The target is a pentatricopeptide repeat-containing protein from Pentapetalae.

Target sequence: MELFCSLPNKGLQPDVWTYNIMIKGLCKERLTNEACILLEQIDGNCCPPNDVTYNTIIKGLLQNNETSKAMKYLQMMVGKGFLTDATIAAMCVDMLSADKIEKNV

Starting nanobody, numbered sequentially along the chain: QVQLVESGGGLVQAGDSLRLSCAASGRTSSLYVMGWFRQAPGKERERVASIILYGGRTDYADSVKGRFTISRDNAKRTLYLQMNTLKPEDTAVYYCAALSFTGERYWGQGTQVTVSS

Every structure and outcome here comes from computational prediction, and none has been measured.

## Candidate 1: S50M/R105H

According to the prediction, S50M/R105H makes the binder worse at holding the target. In the parent sequence, the best design so far, S50 in CDR2 lies against target V93. R105 in CDR3 rests on target L96 and hydrogen-bonds to the backbone of M95. Histidine may be too short to keep that bond, but the variant cannot be placed reliably, so either swap could be responsible. Neither is kept.

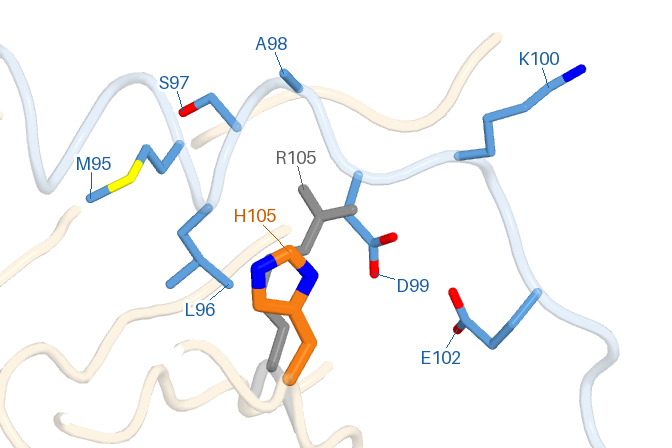
R105H near target M95, L96 and S97, with the old side chain gray, the new one orange and target residues blue. Here and below, any dashes link polar atoms that lie close in one sampled model; the text counts only contacts that most of the models share.

## Candidate 2: Y32H/L99I

Given Y32H/L99I, predicted binding drops sharply. Y32 in CDR1 covers target L74 and C92 and hydrogen-bonds to T84, while L99 in CDR3 meets target M95. Histidine offers a smaller, more polar ring, and isoleucine branches closer to the backbone. Either could loosen the hydrophobic fit, though there is no dependable model of the complex to check. Both swaps are dropped.

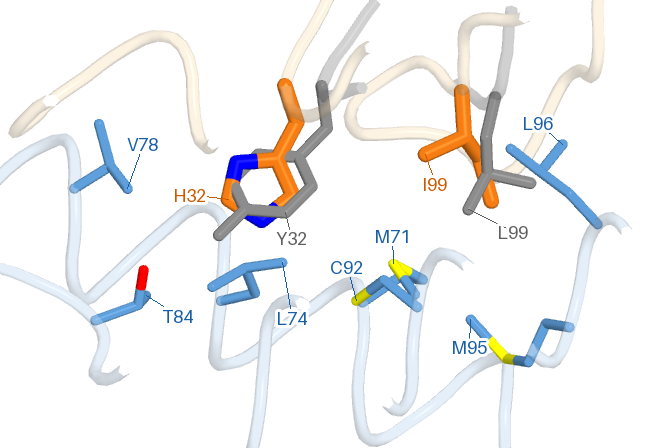
Y32H and L99I with target L74, T84, C92 and M95.

## Candidate 3: G35L/R105M

Carrying G35L/R105M, the binder is expected to bind about like the parent sequence. G35 in CDR1 only grazes target L96, whereas leucine reaches V93. M105 gives up the backbone hydrogen bond and lies against target L96 and S97. The binder shifts: Y32 trades target C92 for packing against T84 and A89, and V33 and framework F37 lose target L96, with F37 finding V93. Gains and losses seem to cancel, and the parent sequence stays.

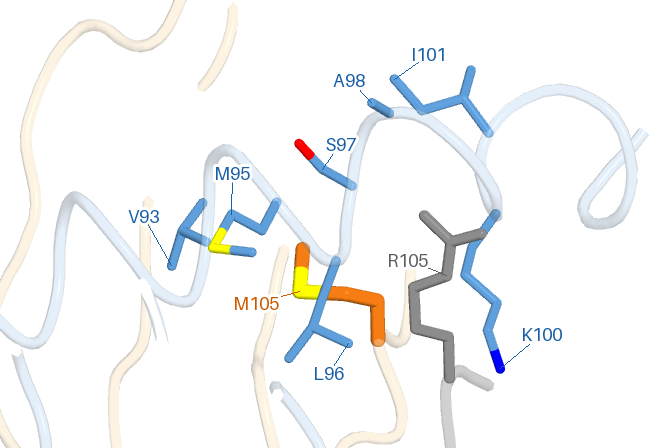
R105M beside target M95, L96 and S97.

## Candidate 4: R57K/E104W

The predicted binding outlook for R57K/E104W is negative. R57 in CDR2 leans on target A86, which lysine hardly reaches despite its matching charge. Position 104 in CDR3 makes no lasting contact as either glutamate or tryptophan. Framework W107 gains a hydrogen bond from its backbone to target N104, but the weakened A86 contact may matter more. The pair is discarded.

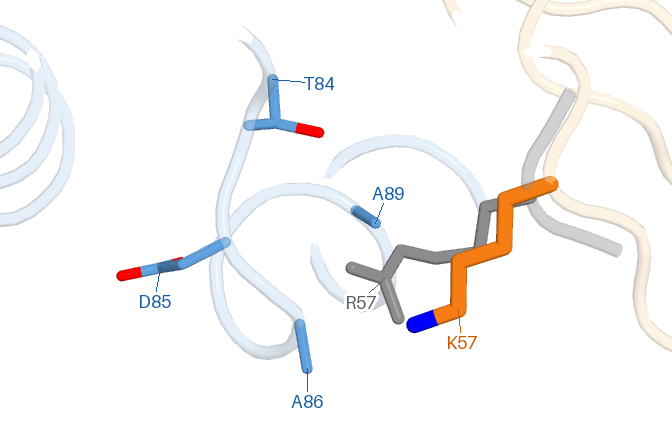
R57K near target T84, D85, A86 and A89.

## Candidate 5: F101Y/R105L

For the F101Y/R105L variant, the modelled interface binds far worse. F101 in CDR3 sits against target L74, Q75 and V78, and tyrosine keeps that ring while adding a hydroxyl. Leucine at 105 removes arginine's charge, reach and hydrogen-bonding groups. With no trustworthy placement of the variant, the two effects cannot be separated. Neither swap is retained.

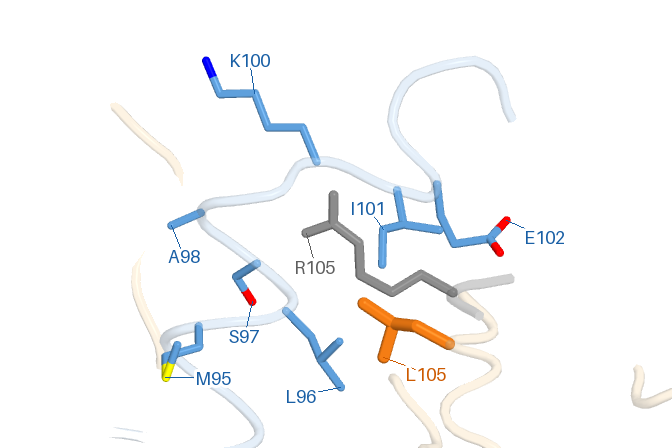
R105L beside target M95, L96 and S97.

## Candidate 6: Y54W/Y106W

The prediction has Y54W/Y106W making the binder much worse at holding the target. Y54 in CDR2 contacts target V78, while Y106 in CDR3 has no consistent partner. The larger rings might crowd the V78 contact or disturb the loops, but the variant's position is too uncertain to tell. Both tyrosines stay.

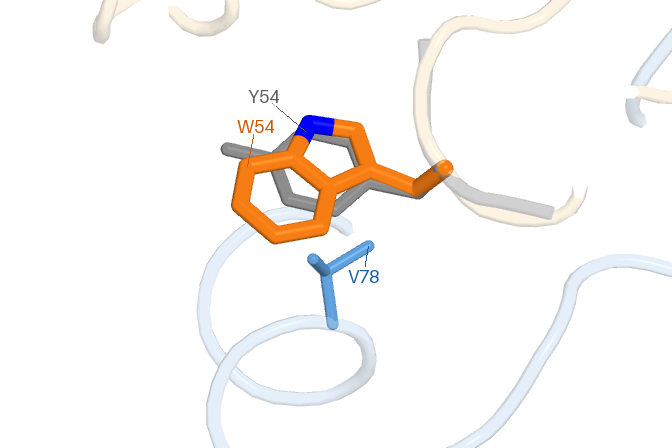
Y54W next to target V78.

## Candidate 7: V33T/L99T

With V33T/L99T, computed binding falls steeply, and no credible binding arrangement emerges. V33 in CDR1 touches target L96, and binder L99 touches target M95. Each threonine brings a hydroxyl to a hydrophobic contact, and the one at 99 also shortens the side chain. That is plausibly a poor match for this greasy stretch of helix. The swaps are dropped.

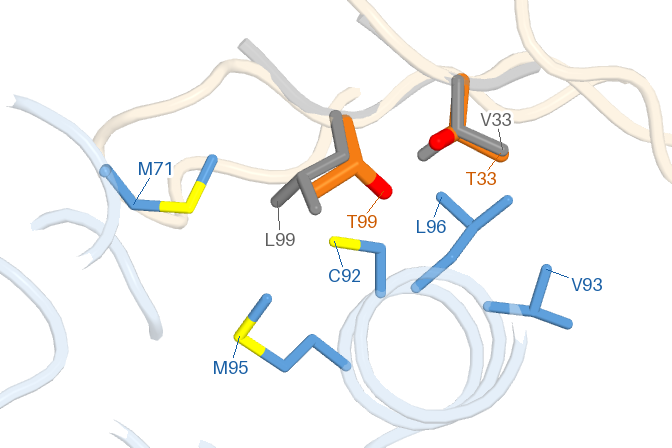
V33T and L99T, laid onto the earlier design's pose, with target M71, C92, V93, M95 and L96.

## Candidate 8: S50H/L99F

Carrying S50H/L99F, the binder is predicted to bind better than the parent sequence. H50 keeps the contact with target V93. Where leucine met only target M95, F99 spans M71, C92, M95 and L96, so its broad ring appears to fill a hydrophobic patch between two helices.

Binder Y32 adds packing against target T84, I88 and A89, while V33 loses target L96 and F37 loses S97. The contacts point toward F99, although neither swap is tested alone. Both enter the parent sequence.

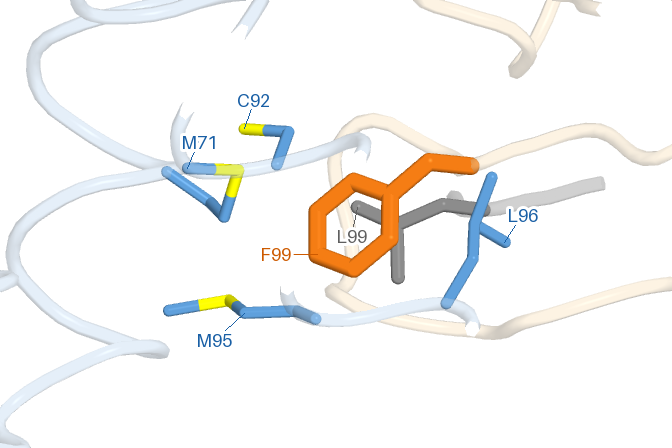
L99F among target M71, C92, M95 and L96.

## Candidate 9: R57W/A97M

For R57W/A97M, the predicted outlook is strongly negative. Tryptophan replaces the flexible arginine beside target A86 with a rigid ring. Methionine lengthens A97 in CDR3, which already reaches target L96 with just a methyl group. Crowding at either site is possible, but the complex is too poorly defined to show it. The parent sequence is unchanged.

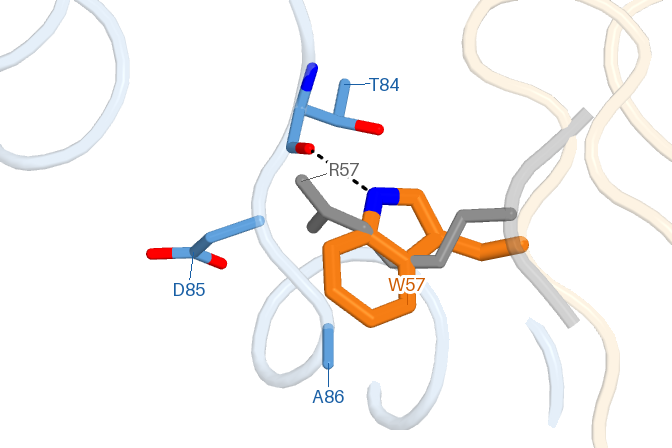
R57W near target T84, D85 and A86.

## Candidate 10: Y54H/F99S

In the Y54H/F99S variant, the interface is computed to bind far worse, and the binder finds no convincing placement. Serine cannot cover the patch of target M71, C92, M95 and L96 that F99 occupies, which is a likely cause. Histidine also shrinks the ring facing target V78 and may share the blame. Neither is kept.

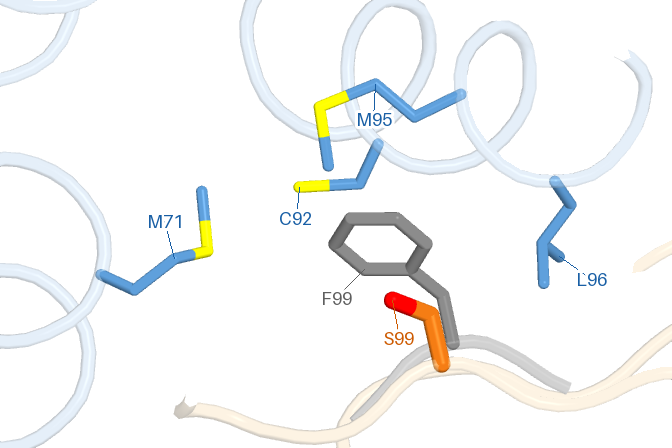
F99S with target M71, C92, M95 and L96.

## Candidate 11: H50S/R57S

According to the prediction, H50S/R57S leaves the binder much less able to hold the target. The swaps put small polar side chains where H50 meets target V93 and R57 meets A86, and no reliable complex results. Since the starting design docks with serine at 50, suspicion falls on the loss of R57 or on the combination. Both swaps are set aside.

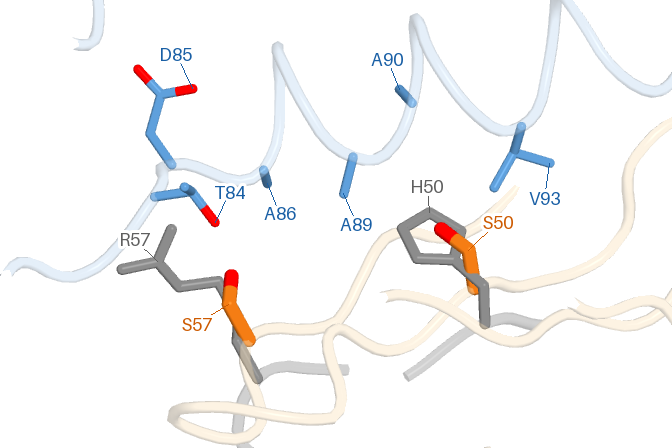
H50S and R57S facing target T84, D85, A86, A89, A90 and V93.

## Candidate 12: H50I/A98W

Given H50I/A98W, expected binding drops sharply. The binder shifts, and I50 contacts target A89 and A90 instead of V93. A98 in CDR3 brushes target L96, but the much larger tryptophan finds no stable partner.

Framework R47 gains a salt bridge to target D94, I52 reaches A86 and F37 trades L96 for S97. Meanwhile binder Y32 loses target I88 and C92. The new contacts apparently cannot replace the hydrophobic ones lost, and the pair is discarded.

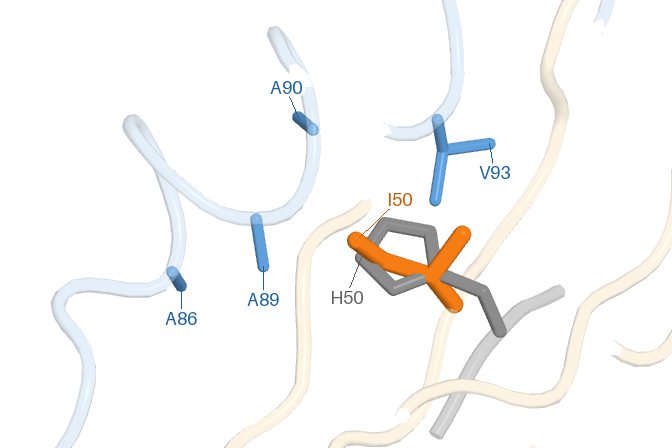
H50I near target A86, A89, A90 and V93.

## Candidate 13: Y32W/S100A

Carrying Y32W/S100A, the binder is modelled as binding worse than the parent sequence. W32 keeps target L74 and C92 and adds M71 and L96, but abandons I88, A89 and T84, including the hydrogen bond. In CDR3, A100 loses serine's faint contact with target M71.

The binder moves, with framework F37 and R47 both leaving target V93 and F37 also leaving L96. Binder F99 picks up V93, and F37 and R45 reach target S97. The larger ring may be displacing the binder, and neither swap is kept.

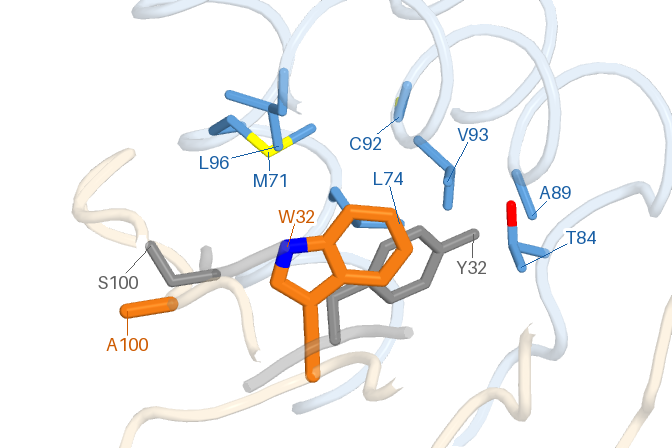
Y32W and S100A with target M71, L74, T84, A89, C92 and L96.

## Candidate 14: F101Y/G103S

The predicted outlook for F101Y/G103S is positive. Y101 keeps the same target partners, L74, Q75 and V78. S103 in CDR3 skims target T67, S68 and M71, where glycine skimmed only M71. Binder Y32 gains target M71 and a hydrogen bond to the backbone of A89, and F37 regains S97.

Serine may steady the loop, as the direct contacts explain little. F101Y also appears in candidate 5, so the loss there probably reflects R105L or the different background. Both swaps join the parent sequence.

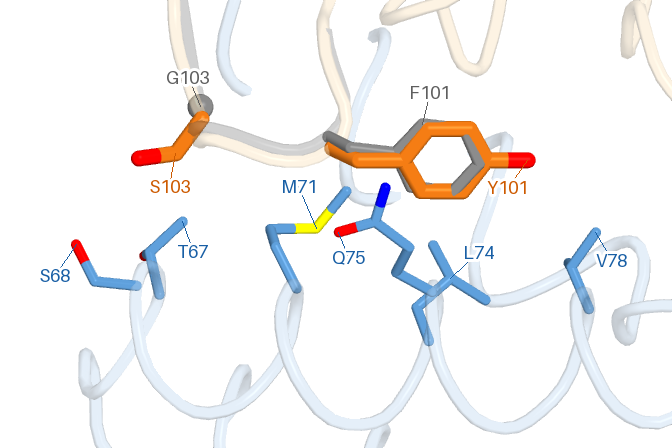
F101Y and G103S beside target T67, S68, M71, L74, Q75 and V78.

## Candidate 15: S103M/R105L

For the S103M/R105L variant, the interface is predicted to bind far worse, with no well-defined complex. In the parent sequence, R105 lies along target M95 and L96 and forms a salt bridge with D99, which leucine cannot do. Methionine adds bulk where S103 just skims the target. R105L has now accompanied two large losses, though the level result in candidate 3 suggests that charge is not the whole explanation. Both swaps are dropped.

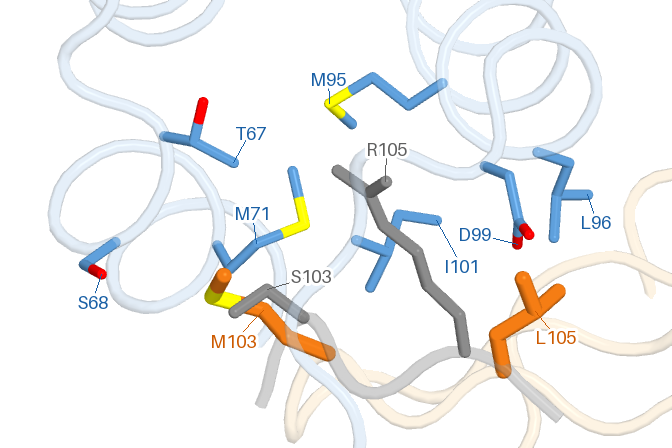
S103M and R105L with target T67, S68, M71, M95, L96 and D99.

## Candidate 16: I52D/G55S

By the prediction, I52D/G55S makes the binder better at holding the target. Both positions are in CDR2. D52 keeps isoleucine's contact with target A89, and S55 loses glycine's marginal contact with L83.

The larger change is at binder Y54, which leaves target L83, settles against F82 and T84 and hydrogen-bonds to the backbone of F82. Binder Y32 releases T84, hydrogen bond included. The two polar swaps may reshape CDR2 so that Y54 fits the target loop more closely. Both are carried forward.

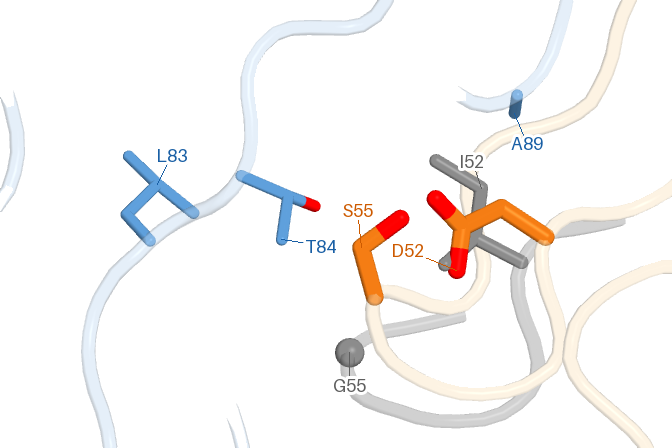
I52D and G55S near target L83, T84 and A89.

## Candidate 17: Y32L/R105K

With Y32L/R105K, modelled binding falls steeply. L32 retains only target L74, losing I88, A89, C92 and the hydrogen bond to the A89 backbone. K105 touches target M95, L96 and D99, where arginine in this parent sequence touches only L96. Binder Y54 loses target F82 and T84, while D52 hydrogen-bonds to T84 and R57 reaches D85. The lost tyrosine contacts seem the likelier cause, and neither swap is kept.

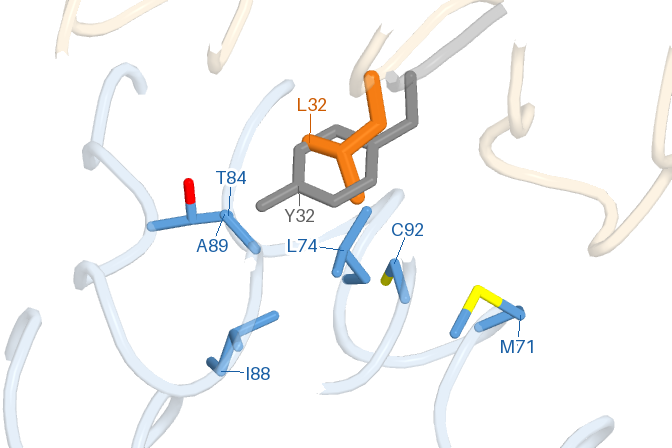
Y32L among target L74, I88, A89 and C92.

## Candidate 18: Y32H/Y101L

Carrying Y32H/Y101L, the binder is expected to bind worse than the parent sequence. H32 hydrogen-bonds to target T84 but loses all of tyrosine's packing. L101 keeps target L74 and V78 and lets go of Q75. Binder D52 gains a bond to target T84 and S103 closes on M71, yet Y54 again loses target F82 and T84. This suggests that Y54's placement depends partly on Y32. The parent sequence stands.

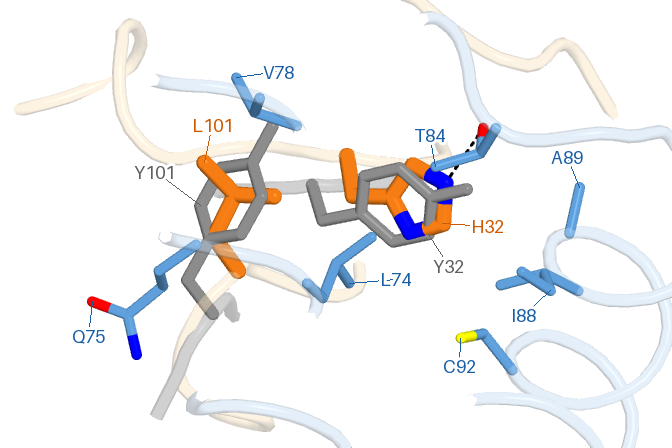
Y32H and Y101L with target L74, Q75, V78, T84, I88, A89 and C92.

## What the predictions favor

The best design is candidate 16, which carries S50H/I52D/G55S/L99F/F101Y/G103S. It is predicted to bind far better than the start, with a confidently modelled interface.

Final sequence: QVQLVESGGGLVQAGDSLRLSCAASGRTSSLYVMGWFRQAPGKERERVAHIDLYSGRTDYADSVKGRFTISRDNAKRTLYLQMNTLKPEDTAVYYCAAFSYTSERYWGQGTQVTVSS

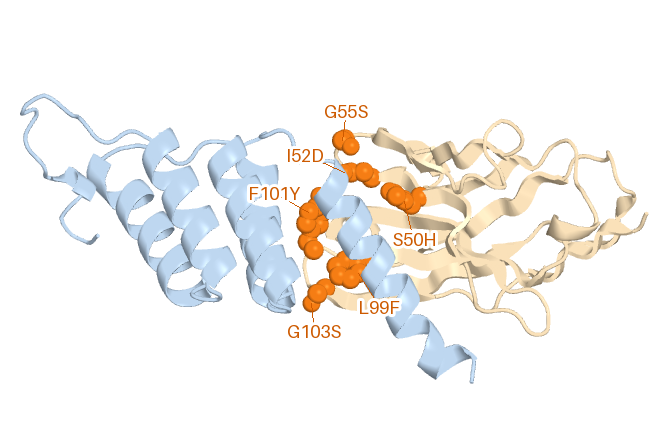
The final complex, with the target pale blue, the binder pale orange and side chains that differ from the start as orange spheres.

The predictions favor aromatic side chains over the target's hydrophobic helical face. Binder F99 covers target M71, C92, M95 and L96, and Y101 covers L74, Q75 and V78. Tyrosine suits binder positions 32 and 54, where it combines packing with backbone hydrogen bonds. Y32 covers target L74, I88, A89 and C92 and bonds to A89, while Y54 covers V78, F82 and T84 and bonds to G81 and F82.

Around these, binder V33, F37, R47 and H50 enclose target V93, and F37, A97, R105 and W107 surround target L96. Arginine is favored at binder position 57, where it meets target A86 and bonds to the T84 backbone. Small polar residues suit binder positions 52, 55 and 103, possibly by shaping the loops.

The predictions argue against replacing Y32, Y54 or R57, against small or β-branched residues at 99, against leucine at 105 and against added bulk at 97 or 98. Every swap is tested as part of a pair, so these single-position preferences remain inferences.